Designing a minibinder for a DUF4252 protein

A methionine on one of the target's strands lies where two helices of the starting binder meet, and touches both. It belongs to a broad hydrophobic site with an acidic edge on a DUF4252 domain-containing protein from Bacteroidota. The structures and binding effects described here are a prediction model's presumably sensible estimates, and none has been measured.

Target sequence: MKKLIVILLALLPMLSMAQESQLNTLFEKYSGKEGYTSVYITSYMFDLFAKISDKSDPDLKNLTKSIKGIKILTVSKQLGNEMHQSFYNEIQKALPTNLYNDFMIVKEGTEEIVFKVRESNGKIVEFVMIVKDPNEPVLLFFEGDINLNQIAKMSKTMNVKGFEHLEKVEEEKNK

Starting binder, 64 residues: DDEEEEEIKQLMVVIAKLIGPASPGDEEVEEEFKEVLELAENNDDVSEVLKALKRLIVEVARKR

In silico complex, binder last:
Amino acid sequence: MKKLIVILLALLPMLSMAQESQLNTLFEKYSGKEGYTSVYITSYMFDLFAKISDKSDPDLKNLTKSIKGIKILTVSKQLGNEMHQSFYNEIQKALPTNLYNDFMIVKEGTEEIVFKVRESNGKIVEFVMIVKDPNEPVLLFFEGDINLNQIAKMSKTMNVKGFEHLEKVEEEKNK
Amino acid sequence: DDEEEEEIKQLMVVIAKLIGPASPGDEEVEEEFKEVLELAENNDDVSEVLKALKRLIVEVARKR
């Protein structure tokens, strides 16, 4: 009894670490580093944008309250292909395949754009966009508490039928 | 298929709306933001919308 409880308690920190994005450590590592440009768009910026925007989509506004902000890393082409490959390798190490699913991969010429998501209980808790471009590597990611119903509501507000598929997935899980 | 492509384009629009205002008054950022929206509305080719979104992200990052 006591040994089983100790094992369960030891597992809790591992689950907590797995829920946190390892890309945050990568972002901090490269913030301020020469040859890298880091951008952090905070939730305060979203509130400011809502005041500047001529029209505000209420569902988009609710989405921005559900995310912690957006982090972007770009890499100077002057660093060369070796440093670009090292950057991609570090990203891959931060995105274990047991936690992240490929949402979409777009290949065009020498460019590849990979979208990955991490889901928990029907919500997207992390979204990642990786641009593999010989000239302008880009990493964009954000964390939040975005459920599939919020995305489906945006589809209905924007009159987009594609998000109906996401609603059907949510309904199947509840059965 | 058409439903999946529309879903992807709408996701690209959401990303554009989240990042585009980071540089208010910047003509290049505003042009790329408008292009993402226009292509998503009028273009069946997801690849063209994604190219515009990539340009927007790069322009936002360059203005740091």

On binder helix 1, L11, V14, L18 and I19 lie against nonpolar target residues including F127, M154, F46 and I70. Helix 3 covers target M104 and M129, while its K54 pairs with target E111 and D133. Each variant mutates the current lead, meaning the best binder so far, and is compared with it.

What do V14F, L18M and G20S do on helix 1, where V14 touches target M154, L18 touches F46, I67 and I70, and G20 has no regular partner? Predicted affinity increases, and this variant becomes the current lead. F14 spans target I151, M154 and M158, M18 keeps F46 and I70, and S20 meets F163. Binder Q10 also gains hydrogen bonds to target S155. The aromatic ring plausibly fills the hydrophobic space better than valine, though the three mutations share the credit.

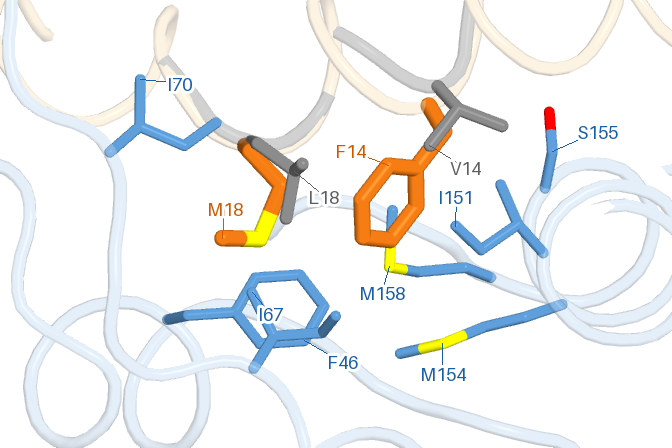
V14F and L18M near target F46, I70, I151 and M154, with old side chains gray, new ones orange and target residues blue. Only one of the repeated predictions is pictured each time, with dashes for its possible hydrogen bonds; the description keeps to bonds found in a majority of the models.

How does K54Q fare on helix 3, where the lysine forms salt bridges with target E111 and D133 and leans on V131? It is predicted to be harmful, so K54 stays. Glutamine still touches V131 and hydrogen bonds to D133, but both salt bridges are gone. A neutral amide seems a poor substitute for a positive charge beside these acids.

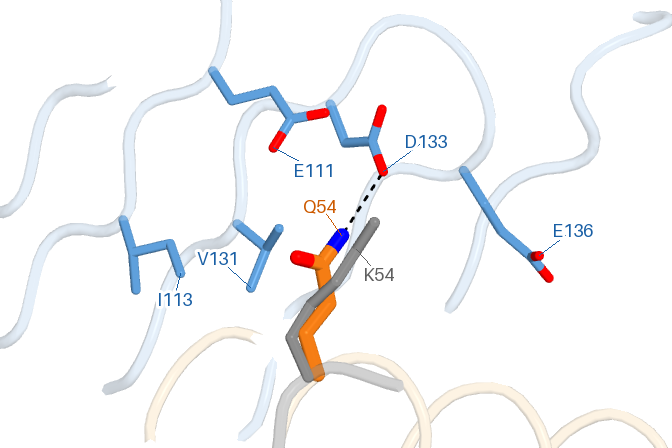
K54Q among target E111, V131 and D133.

What follows from V13H and M18I, given that binder V13 only grazes target S155 and M18 rests on target F46 and I70? Predicted affinity decreases sharply, and the pair is dropped. The binder cannot be placed reliably, so there are no new contacts to interpret. Branched isoleucine may fit less well than flexible methionine, but the histidine could equally be responsible.

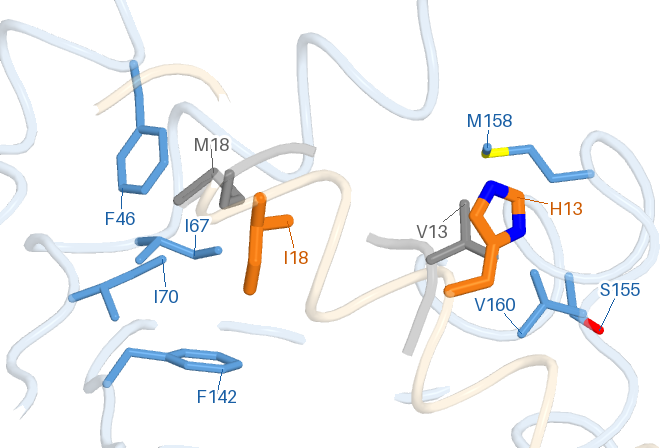
V13H and M18I with target F46, I70 and S155.

What about E7Q and E41Q, when E7 on helix 1 hydrogen bonds to target N149 and E41 on helix 2 makes no lasting contact? The pair is predicted to be helpful and is carried forward. Q7 just brushes target L148 and N149, and Q41 skims target V169, E170 and K173. Such light contacts do not explain the gain, although removing negative charge near E170 might contribute.

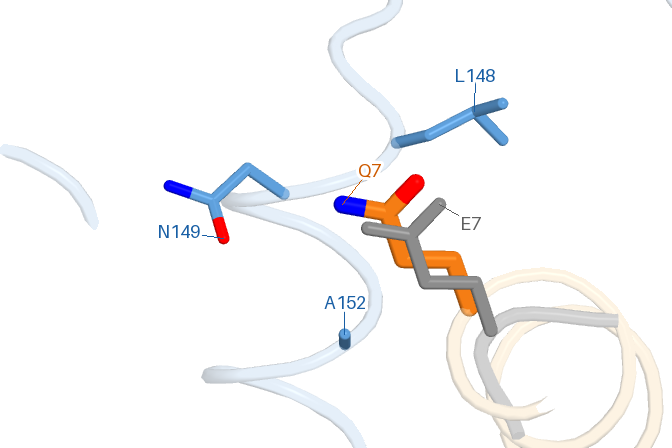
E7Q beside target L148, N149 and A152.

Binder P21 sits against target F49 and V160, and A61 on helix 3 against target T74, so what comes of P21L with A61L? The result is a large decrease in predicted affinity, and neither is kept. L21 touches target M45 and F49, and L61 reaches V39, I72 and T74. However, the binder shifts, losing the contact of its F14 with target F46 and the hydrogen bond from its K17 to target S155. The bulkier side chains may push it out of register.

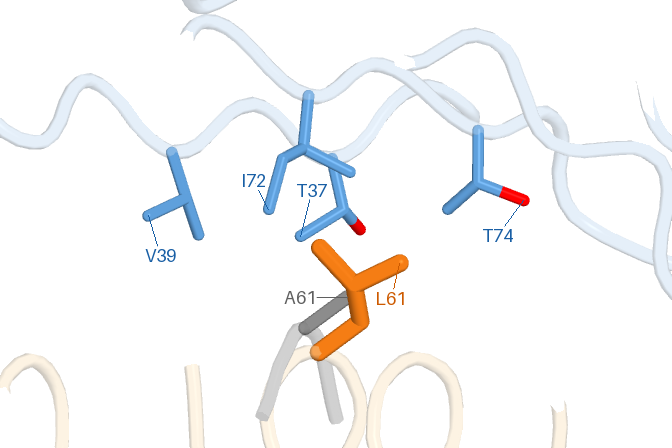
A61L near target T37, V39, I72 and T74.

What does V13D do at a helix 1 position that only lightly touches target S155 and E170? It is predicted to be very harmful, and valine remains. D13 hydrogen bonds to S155, but the binder moves, its Q10 loses a hydrogen bond to that serine, and its F14 leaves target F46 and M158. Repulsion from E170, or aspartate's poor fit in helices, could be the cause.

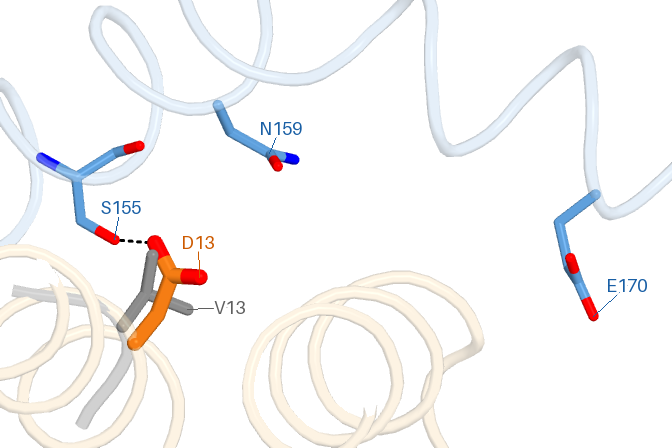
V13D with target S155, N159 and E170.

Binder K17 hydrogen bonds to the target backbone at S155 and M158, lies along M158 and V160, and pairs with E167 and E170, while binder S20 touches target F163. How do K17L and S20P fare? Predicted affinity decreases steeply, leaving the current lead in place. In a displaced pose, L17 retains only M158 and P20 has no consistent partner. Leucine cannot supply lysine's polar bonds, and proline may distort the helix, so either could be at fault.

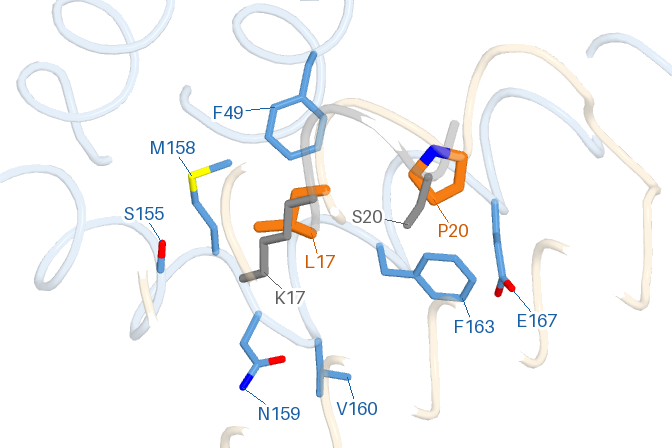
K17L and S20P near target S155, M158, F163 and E167.

What happens with I8T, M12F, S23A and V46A, where binder I8 touches target F103, V46 touches M104, and M12 and the loop residue S23 merely brush M104 and F163, respectively? Predicted affinity increases, and all four join the current lead. F12 settles on target M104 and F115, T8 keeps F103, and A23 and A46 make only faint contact. Aromatic packing against the strands is an appealing explanation, but M12F is not tested alone.

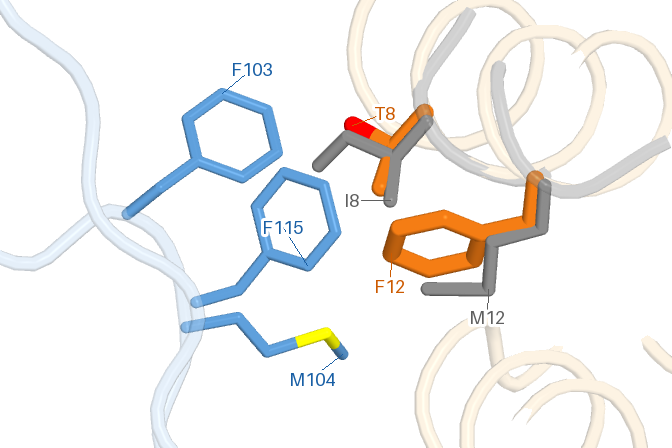
I8T and M12F against target F103, M104 and F115.

How does the design respond to K34R on helix 2, where the lysine rests on target L166? Predicted affinity is essentially unchanged, and the current lead keeps K34. Arginine touches the same leucine, presumably because both side chains offer a similar hydrocarbon stem.

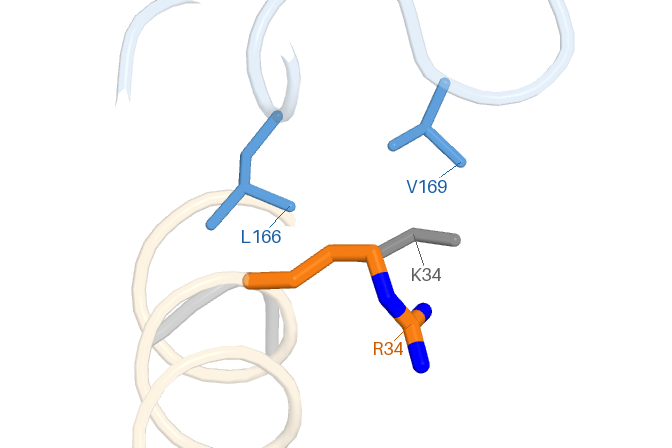
K34R beside target L166 and V169.

Binder F14 nestles among target F46, I67, I151, M154 and M158. On helix 2, V29 touches target F163 and Q41 now engages target E170 and K173, while R62 on helix 3 pairs with target E136. What do F14L, V29E, Q41R and R62P do together? They are predicted to be severely harmful and are discarded. No trustworthy pose emerges. A smaller hydrophobic anchor, a charge beside F163 and a helical proline replacing a salt bridge are all possible causes.

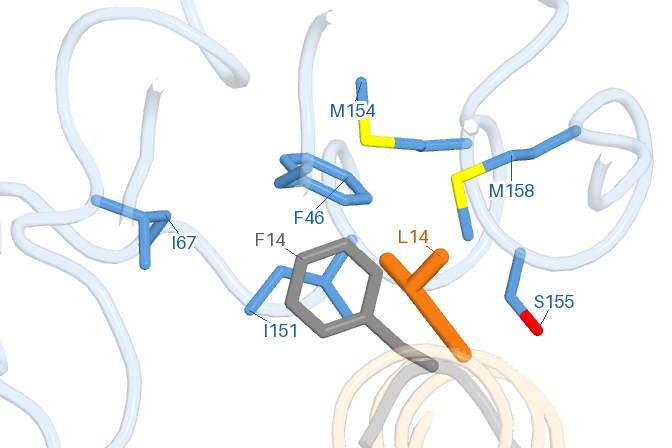
F14L overlaid on the earlier design's pose, with target F46, I67, I151, M154 and M158.

What is the effect of E38Y and K54I, when binder E38 grazes target V169, and K54 pairs with target E111, D133 and E136 while lying across I113, M129 and V131? Predicted affinity decreases greatly, and both are set aside. Y38 hardly reaches target E170 and K173. I54 keeps I113 and V131 but forms no salt bridges. As with K54Q, the lost charge probably matters, though the tyrosine may add to the cost.

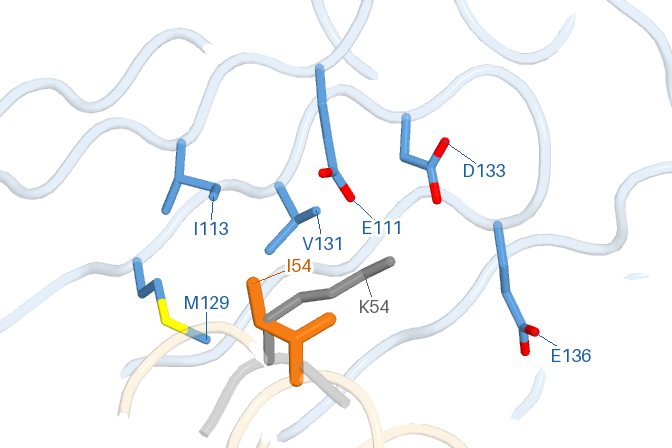
K54I among target E111, I113, V131, D133 and E136.

How do F14Y, E30W and K54A fare, with binder F14 and K54 placed as above and E30 on helix 2 touching target F163 and L166? The combination is predicted to be highly harmful and is not adopted. Its placement is too uncertain to yield contacts. Alanine removes the charge at 54, consistent with the earlier losses there, but burying a tyrosine hydroxyl or accommodating tryptophan could also hurt.

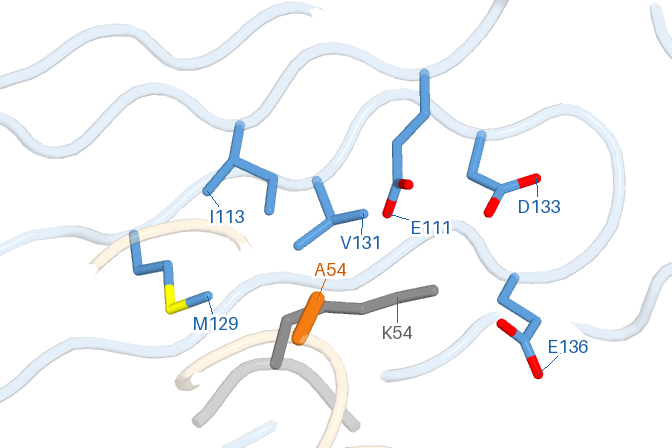
K54A overlaid on the earlier design's pose, with target E111, D133 and E136.

What do L11P and F14H do to helix 1, where L11 touches target F115, F127 and I151, next to the hydrophobic cluster around binder F14? A large decrease in predicted affinity rules them out. Again the model finds no dependable arrangement. Proline probably disrupts the helix, and histidine is more polar than the ring it replaces, but their effects cannot be separated.

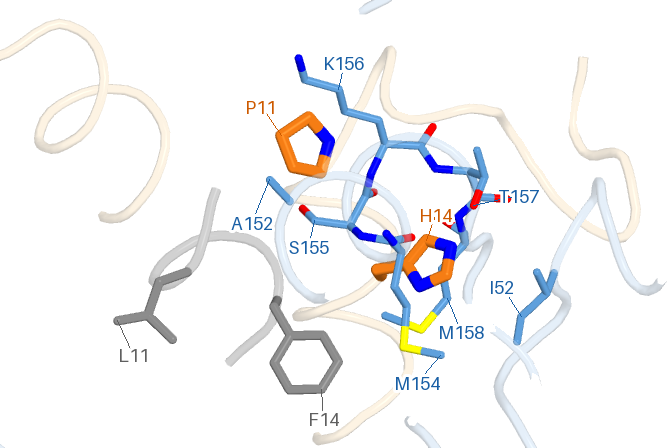
L11P and F14H overlaid on the earlier design's pose, near target A152, M154, S155 and M158.

What about L50A, at a helix 3 leucine that contacts target M104, I113 and M129? This single mutation is predicted to be helpful and enters the current lead. A50 touches target F115, binder I15 gains target F127, and binder K51 gains target E108, although binder Q10 and L11 give up some contacts. The smaller side chain may let the helix sit more comfortably on the strands.

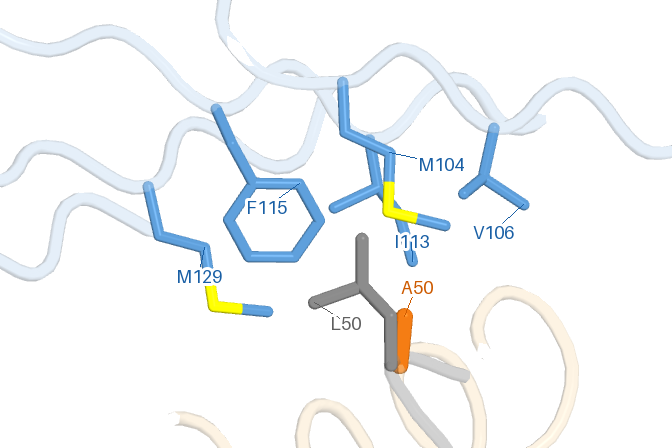
L50A with target M104, I113, F115 and M129.

What follows from V58Q and R64Q, where V58 on helix 3 touches target E136 and the terminal R64 touches target T37 and V39? Predicted affinity increases, and both are kept. Q58 hydrogen bonds to target D133 and the backbone of E136 while resting against E136 and V138, and Q64 retains V39. Glutamine seems to suit this polar edge better than valine, although R64Q may also contribute.

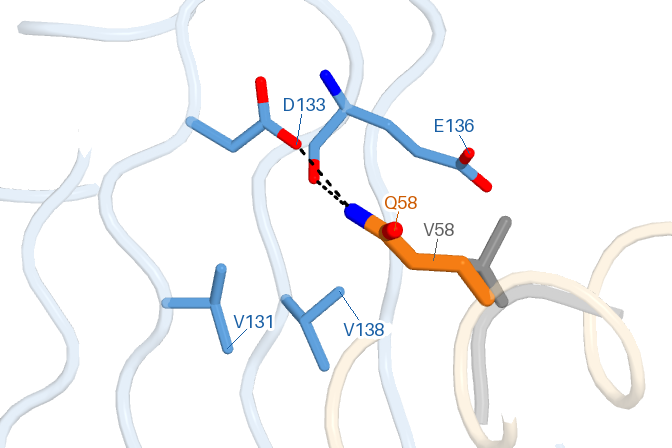
V58Q near target D133, E136 and V138.

Binder F33 touches target F163 and L166, its neighbours K34 and E35 currently have no stable partners, and S47 on helix 3 touches target V106. How do F33L, K34R, E35K and S47A fare? They are predicted to be harmless but offer no clear gain, so none is retained. L33 keeps both partners and adds target V160, R34 touches L166, K35 stays free, and A47 keeps V106. These positions appear tolerant when their packing is preserved.

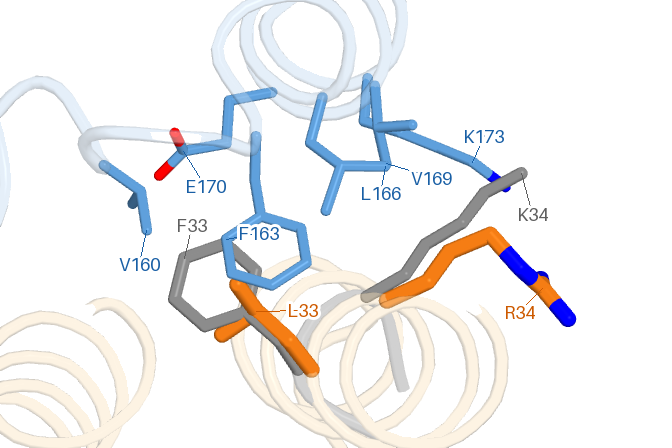
F33L and K34R beside target V160, F163 and L166.

The best design overall is the variant that adds V58Q and R64Q, on top of E7Q, I8T, M12F, V14F, L18M, G20S, S23A, E41Q, V46A and L50A. Its predicted affinity is far higher than that of the start, and its interface is modelled with confidence.

Final sequence: DDEEEEQTKQLFVFIAKMISPAAPGDEEVEEEFKEVLELAQNNDDASEVAKALKRLIQEVARKQ

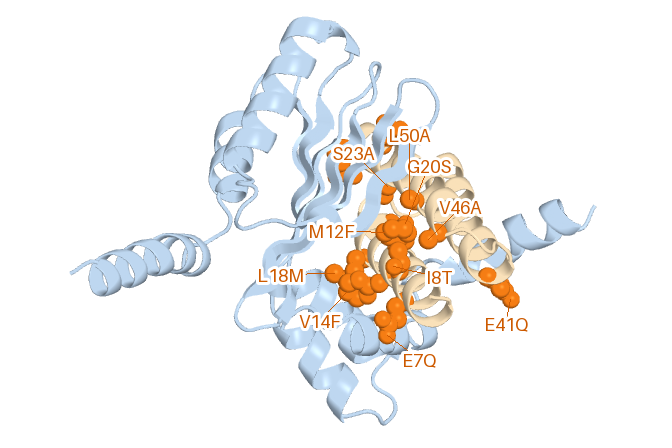
The whole final complex, with the target pale blue, the binder pale orange and side chains that differ from the start as orange spheres.

For this target, the predictions favor a broad hydrophobic face on binder helix 1. F14 sits among target F46, I67, I151 and M158, F12 covers target M104 and F115, and binder L11, I15, M18 and I19 complete the surface. Alongside it, polar Q10 and K17 supply hydrogen bonds around target S155. Helix 2 covers target F163 and L166, with either phenylalanine or leucine at 33.

On helix 3, the predictions favor a small residue at 50, with nonpolar L53 and I57 over target M129. The acidic edge at target E111, D133 and E136 is best met by a positive charge at binder position 54, accompanied by hydrogen-bonding Q58 and charged R62. The clearest things to avoid are a neutral residue at 54 and aspartate at 13. New helical prolines, leucine, tyrosine or histidine at 14, and added bulk at 21 and 61 also look unfavorable, though each appears only alongside other mutations.